How do you grip a protein surface where nonpolar side chains lie across β-strands, surrounded by charges and amides? A binder has to cover the oily part while compensating the polar groups for the water it displaces. That is the problem posed by our target, the pyridoxamine 5'-phosphate oxidase Alr4036 family FMN-binding domain-containing protein from Zhouia.

Here is the target sequence: MIPDILEIIKTELTKGTTVEGHPFRLCAMATVGINHTARIRTVVLRDVDENLNLTFYTDKRTKKITHIRENKNVSLLFYHPGIRTQLRIEGFAMIEENESVIQDLWSKIHKDAQKDYTSAEAPGTKIGDPDFITHLEDEHYFTVIRVLSQKIDYFELKPKKHVRAAFSFEDGYKWNGTFLVP

And here is our starting minibinder, 91 residues long: NNKPVTLGQAQDILIKIIIALRNINPKNVTAKDVQEWLSHLERPRNALTEEQYQELKKLLIEAGEKKTEESFKKAISKLMQVKPDLQKKLQ

Here is the predicted structure of the unmutated complex.
Amino acid sequence: MIPDILEIIKTELTKGTTVEGHPFRLCAMATVGINHTARIRTVVLRDVDENLNLTFYTDKRTKKITHIRENKNVSLLFYHPGIRTQLRIEGFAMIEENESVIQDLWSKIHKDAQKDYTSAEAPGTKIGDPDFITHLEDEHYFTVIRVLSQKIDYFELKPKKHVRAAFSFEDGYKWNGTFLVP
Amino acid sequence: NNKPVTLGQAQDILIKIIIALRNINPKNVTAKDVQEWLSHLERPRNALTEEQYQELKKLLIEAGEKKTEESFKKAISKLMQVKPDLQKKLQ
Repeated sequence: MIPDILEIIKTELTKGTTVEGHPFRLCAMATVGINHTARIRTVVLRDVDENLNLTFYTDKRTKKITHIRENKNVSLLFYHPGIRTQLRIEGFAMIEENESVIQDLWSKIHKDAQKDYTSAEAPGTKIGDPDFITHLEDEHYFTVIRVLSQKIDYFELKPKKHVRAAFSFEDGYKWNGTFLVP
Repeated sequence: NNKPVTLGQAQDILIKIIIALRNINPKNVTAKDVQEWLSHLERPRNALTEEQYQELKKLLIEAGEKKTEESFKKAISKLMQVKPDLQKKLQ
């Protein structure tokens, strides 16, 4: 039933932020690139709120940040092979600029993981030796992407009966769902 | 007021306010919540028409006064309408 599918979506996304090794920890994030090119990369799901809005961390120097500043449309693709379920979420990304919020989240990141945001050269910079990367000690480029989720497409592969459902915020405060042809 | 925002920053702020509204039970909204929303709305003011700004401000104040799902839906709906308009106004 549609309410049961929405509960599965909420449960599995929450597990993606809390359960070690859960497949929904990682997703592909598509952004609209320069000259309207399709751009995509793997991102790590950090938080899910009760309305399925999503939080990601990134380095503010990455191309995905440039893309989102110019076009807020994003699409996210999750796949859980254990339950053979694809989840596609479409929505609008925002870049957090409140320094108090950024610093609070930064202080909670384990020191080893903080190095992901402190390289002297921006992610994607050409280097001659992969073992030579300089990290800053007192500076970071940590930033936060929040996604206002607008549409969800759920697709579960079953041997005899595939299940597909779509959800949207068409009538105000809650997700409205319907079955689709798989 | 002397720090104009980019189109992208203005859209970020509107999205942030929408997320905040959706995550508050309307019956529990506080004056502090409303003041925070209004403070955020001042930043993209240079990107809004005066009519848009005043209507958004009115709807956010009404949400805080009425504390109803209906008043929150009206505010969210207007915020969602204004977001595409920003794409057309800013270089």

Every structure and outcome here is computed, so each verdict comes from a prediction and none from an experiment.

Helix 1 of the binder crosses the target's F92, M94 and L148, with polar contacts on either side. Helix 4 meets the target's F92 and, together with a binder loop, gathers around the target's Y173. Each candidate makes one swap in the best binder so far, which we call the baseline.

We begin in helix 4 with M80Y, which is predicted to be inconsequential for binding. Methionine rests against the target's F92. Tyrosine keeps that contact, reaches the target's L148 and Q150, and hydrogen-bonds to the latter. The extra contacts bring no clear benefit, so M80 stays.

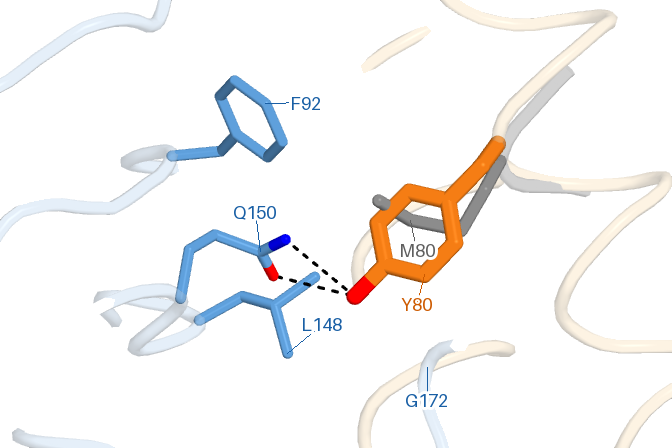
Binder swap M80Y, with the old side chain in gray, the new one in orange, and target residues F92, L148, Q150 and G172 in blue. These views use one predicted model apiece and draw its polar contacts as dashes; only those that persist from model to model count as bonds in the text.

For the I15M candidate, in helix 1, the predicted strength of binding shrinks. Both side chains lie against the target's K72, F92, M94 and L148, but their neighbors shift: binder I19 gains target N53 and M94, while binder K16 loses M94 and binder R22 loses L148. Perhaps flexible methionine seats the helix less well than branched isoleucine.

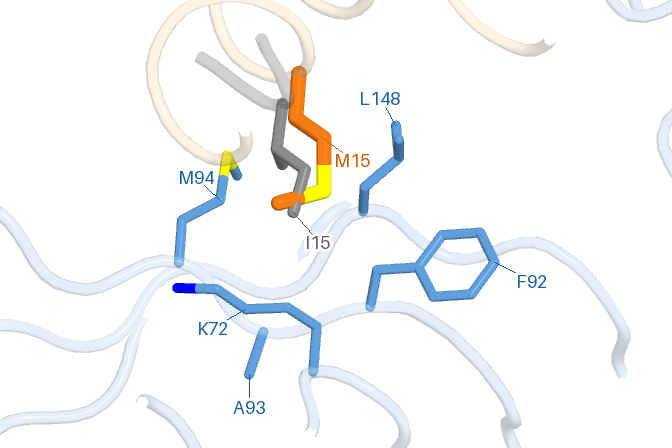
Binder swap I15M among target K72, F92, M94 and L148.

With D12Y, also in helix 1, modelled recognition of the target is far poorer than in the baseline. Aspartate forms a salt bridge with the target's K72, hydrogen-bonds to the backbone of its I95, and nestles against its M94 and I95. The tyrosine candidate cannot be placed reliably, so we can only infer that lost charge, added bulk or both are responsible.

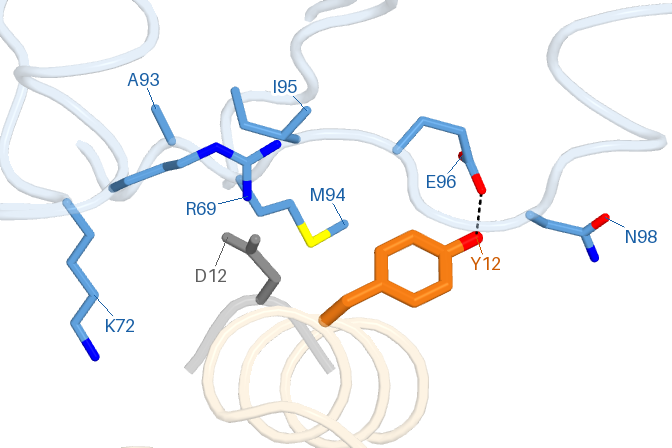
Binder swap D12Y with target K72, M94, I95 and E96.

Over in helix 4, E69Y makes no real difference to predicted binding. Glutamate leans on the target's Y173, and so does tyrosine. Pairing aromatic rings can be favorable, but it seems to offer nothing extra here.

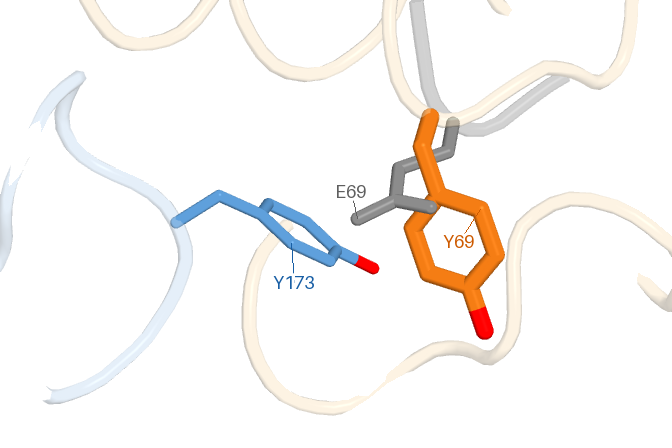
Binder swap E69Y beside target Y173.

For K83E, further along that helix, the computed binding strength persists. Lysine lies against the target's F92, whereas glutamate only grazes the target's F92 and K72. Reversing the charge produces no salt bridge to K72, and the packing given up appears dispensable.

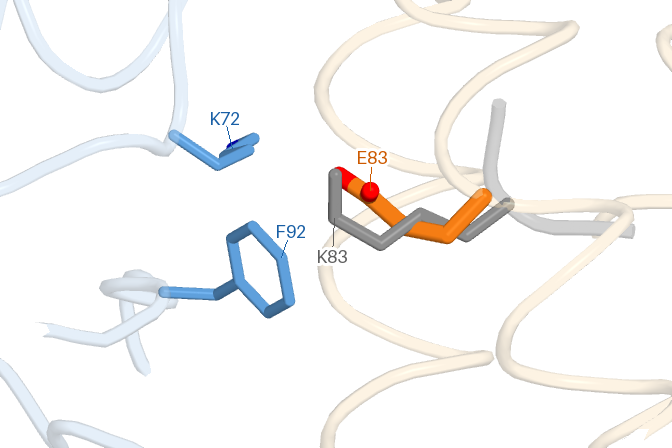
Binder swap K83E near target K72 and F92.

In the I15V candidate, predicted recognition is poorer than in the baseline. Valine, one carbon shorter, still meets the target's M94 and L148 but no longer reaches its K72 or F92. Taken with the methionine result, this suggests that the position needs both the reach and the shape of isoleucine.

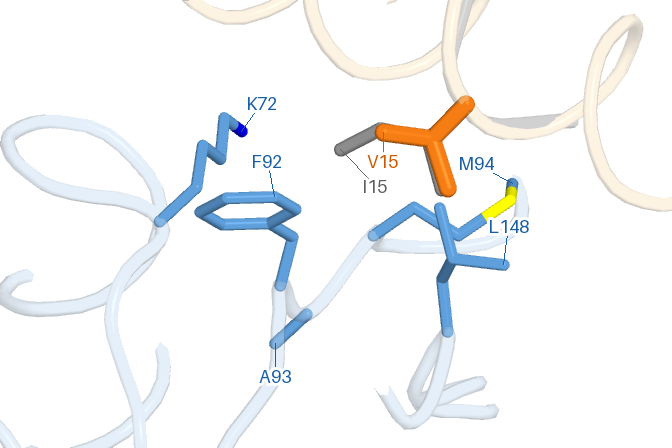
Binder swap I15V among target K72, F92, M94 and L148.

One helical turn away, I19V is predicted to be very harmful to binding. Isoleucine presses on the target's L148, while valine merely brushes L148 and nearby N53. Hydrogen bonds also disappear between binder D12 and the target's I95 backbone, and between binder N23 and target D49. A small loss of packing may thus unsettle the helix in both directions.

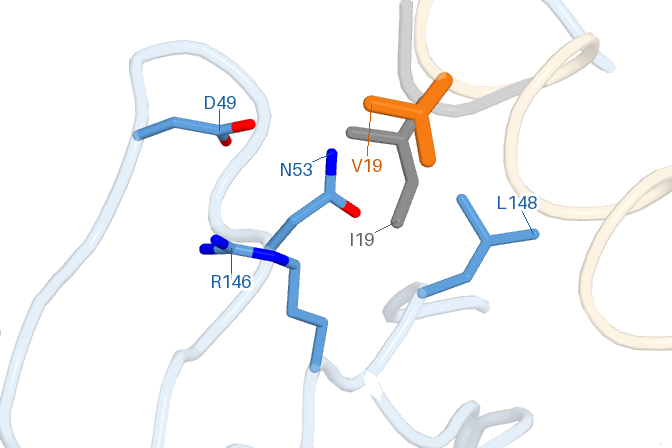
Binder swap I19V with target D49, N53, R146 and L148.

For D12F, the expected strength of binding shrinks sharply. Phenylalanine can reproduce neither the salt bridge to target K72 nor the side-chain hydrogen bond to the target's backbone, and again no trustworthy arrangement emerges. The ring fares badly with or without a hydroxyl, though we still cannot separate size from charge.

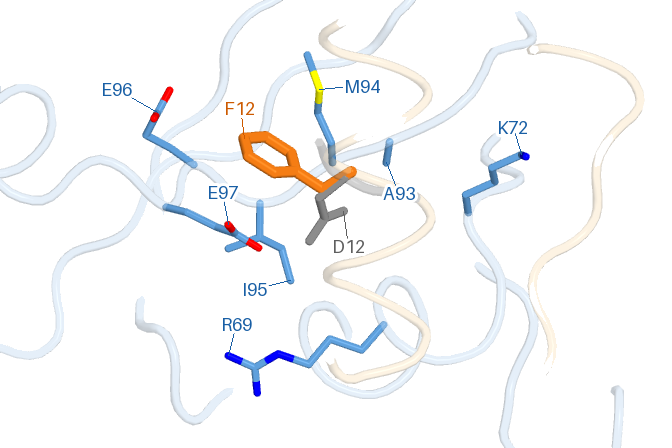
Binder swap D12F with target K72, M94, I95 and E97.

With I19L, modelled recognition is about equal to that of the baseline. Leucine holds on to the target's L148 and also meets its N53 and R146. Compare that with valine: position 19 seems to care more about having enough nonpolar bulk than about where the side chain branches. Our baseline is still the starting design.

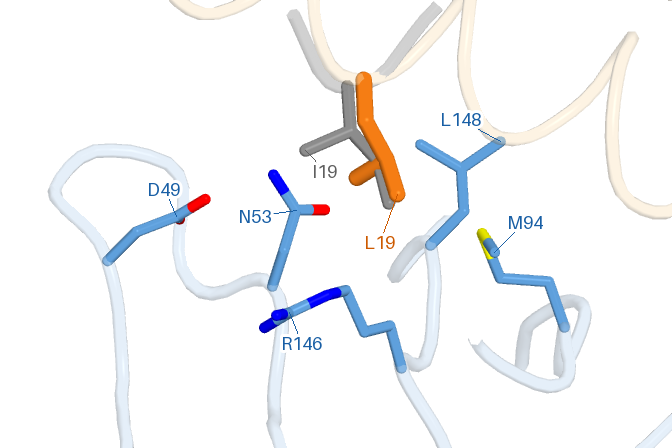
Binder swap I19L with target N53, R146 and L148.

In the loop after helix 1, I24T is predicted to be beneficial for binding. Isoleucine hydrogen-bonds through its backbone to the target's Y173, while threonine in this model makes only glancing contact with that residue. A smaller, more polar side chain may suit the loop, but the contacts do not explain the gain. We carry I24T forward into the new baseline.

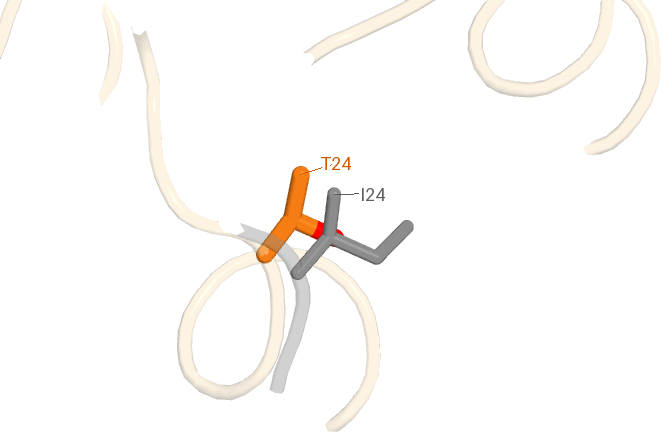
Binder swap I24T, with no target residue close enough to be drawn.

For R22N, in helix 1, the computed strength of binding falls. In this baseline, arginine lies along the target's L148, F169 and G172, and hydrogen-bonds to its Q150 and to the backbone of its S149 and G172. Asparagine retains only the F169 contact and the bond from its own backbone to target N51. Elsewhere, binder I15, P26 and E69 lose contacts with target F92, Y173 and K174, respectively. The short amide probably cannot span what arginine does.

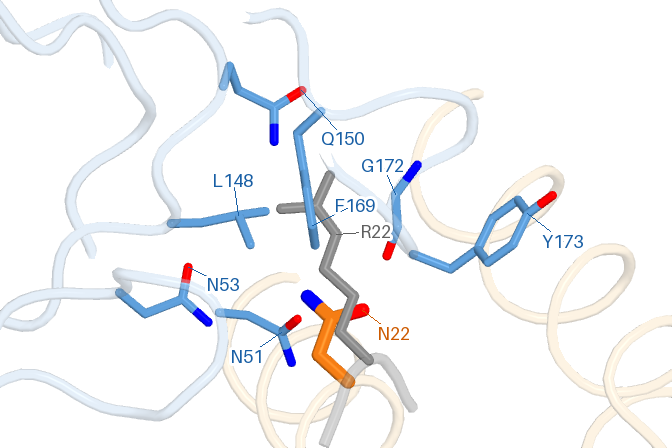
Binder swap R22N with target N51, L148, Q150, F169 and G172.

In the E69D candidate, predicted recognition roughly matches the baseline. Here glutamate both touches the target's Y173 and forms a salt bridge with its K174. The shorter aspartate keeps Y173 and drops the bridge, which suggests that this ion pair contributes little.

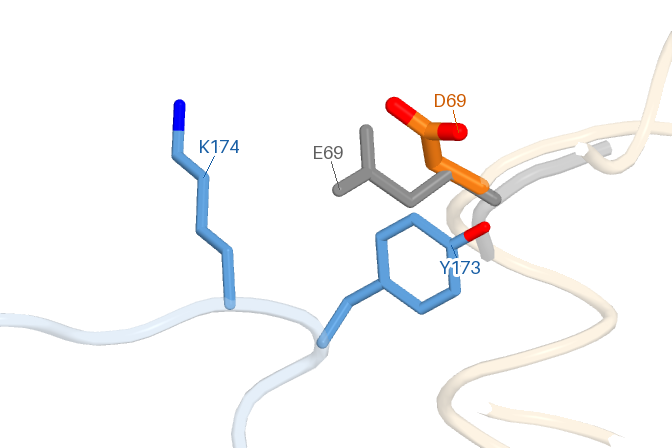
Binder swap E69D beside target Y173 and K174.

M80L is of little consequence for modelled binding. Leucine takes over methionine's contact with the target's F92. Like tyrosine earlier, it apparently supplies enough nonpolar surface for that ring, and the baseline stands.

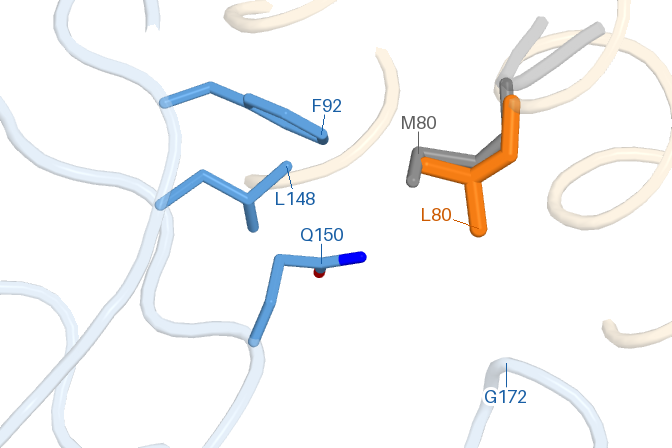
Binder swap M80L with target F92, L148, Q150 and G172.

For P84L, in helix 4, the predicted strength of binding grows. Proline has no consistent contact with the target. Leucine just skims the target's F92, and the neighboring binder residue K83 gains a contact with target K72. Proline lacks the backbone NH that a helix uses for hydrogen bonding, so the benefit may come from a more regular helix as much as from direct contact. P84L joins I24T in the baseline.

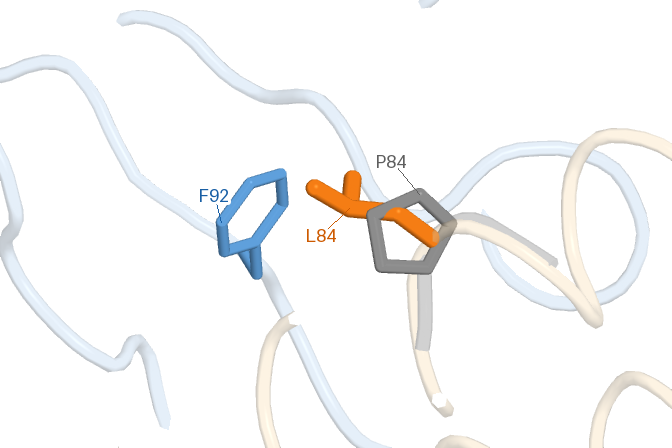
Binder swap P84L near target F92.

With R22W, computed recognition is far poorer than in the baseline. Arginine here stretches over the target's L148 and F169 and hydrogen-bonds to its Q150 and its S149 backbone. The tryptophan candidate yields no dependable placement, so its contacts are unknown. Presumably a rigid, bulky ring cannot stand in for a flexible chain with a charged, hydrogen-bonding tip.

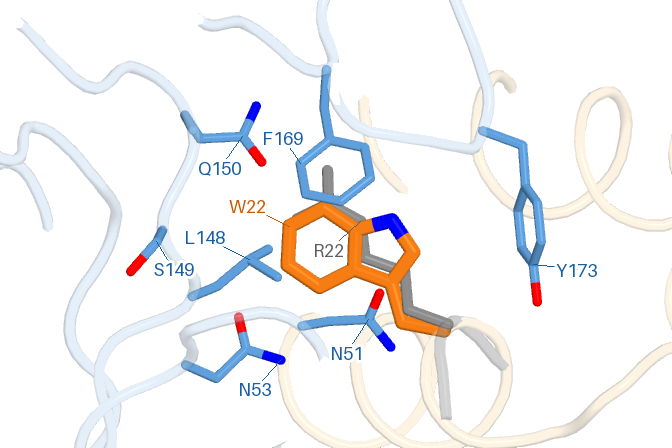
Binder swap R22W, laid onto the earlier design's pose, with target N51, L148, S149, Q150 and F169.

E69Y, now tried on the updated baseline, is again inconsequential for predicted binding. Either side chain sits against the target's Y173. Together with the aspartate result, that points to a tolerant position.

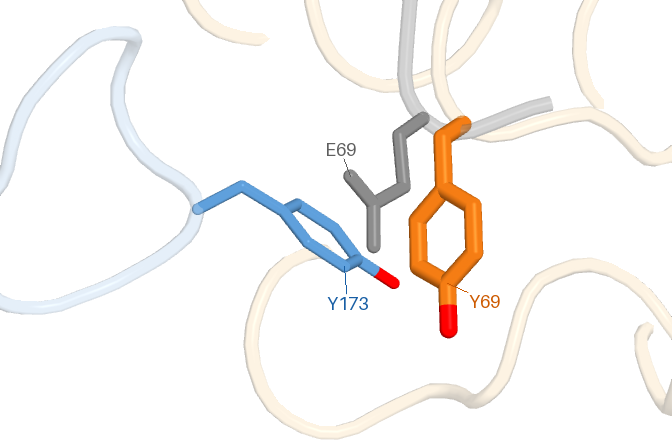
Binder swap E69Y next to target Y173.

For L21M, in helix 1, the expected binding strength holds steady. Leucine and methionine each make only marginal contact with the target's Y173, so exchanging these similarly sized nonpolar residues probably changes little that the target encounters.

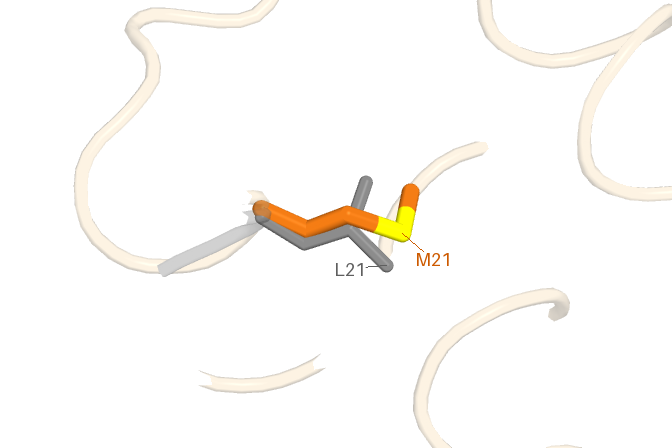
Binder swap L21M, with no target residue near enough to appear.

In the K73R candidate, in helix 4, modelled recognition is on a par with the baseline. Lysine rests on the target's Y173, whereas arginine rests on the adjacent G172, and binder L90 loses contact with target E70. The positive charge is conserved, and the shifted contacts seem to matter little. We keep lysine.

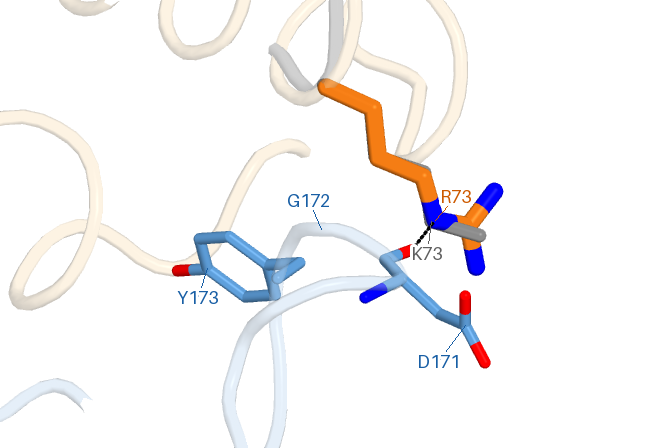
Binder swap K73R with target D171, G172 and Y173.

The best design overall therefore carries I24T and P84L, and it is predicted to bind better than the start. Here is its sequence: NNKPVTLGQAQDILIKIIIALRNTNPKNVTAKDVQEWLSHLERPRNALTEEQYQELKKLLIEAGEKKTEESFKKAISKLMQVKLDLQKKLQ

Its interface is modelled with confidence. Helix 1 keeps its central contacts, and binder T24 shows the backbone hydrogen bond to target Y173 that isoleucine originally made. Helix 4 also reaches the target's E70, with binder Q87 bonding to its backbone and binder L90 lying against it.

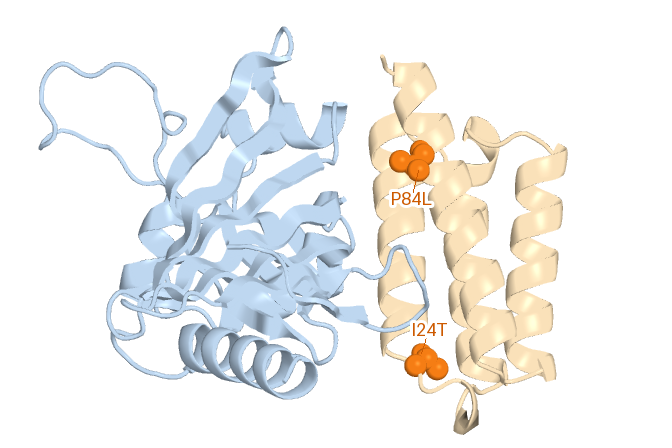
The whole final complex, with the target in pale blue, the binder in pale orange, and the changed side chains T24 and L84 as orange spheres.

So what does this target want from a binder? The predictions favor an interface carried by helix 1, with a nonpolar center between polar anchors. In the center, they favor isoleucine at binder position 15, over the target's F92, M94 and L148, and isoleucine or leucine at 19, against L148. On one side they favor a small carboxylate, binder D12, to meet the target's K72 and I95 backbone. On the other they favor the long reach of binder R22, to meet the target's Q150 and S149 backbone.

Around that core, the predictions prefer threonine at binder position 24 and leucine over proline at 84, while the swaps tried at 21, 69, 73, 80 and 83 make little difference. What they suggest avoiding is valine at 15 or 19, methionine at 15, an aromatic ring at 12, and a short amide or bulky ring at 22.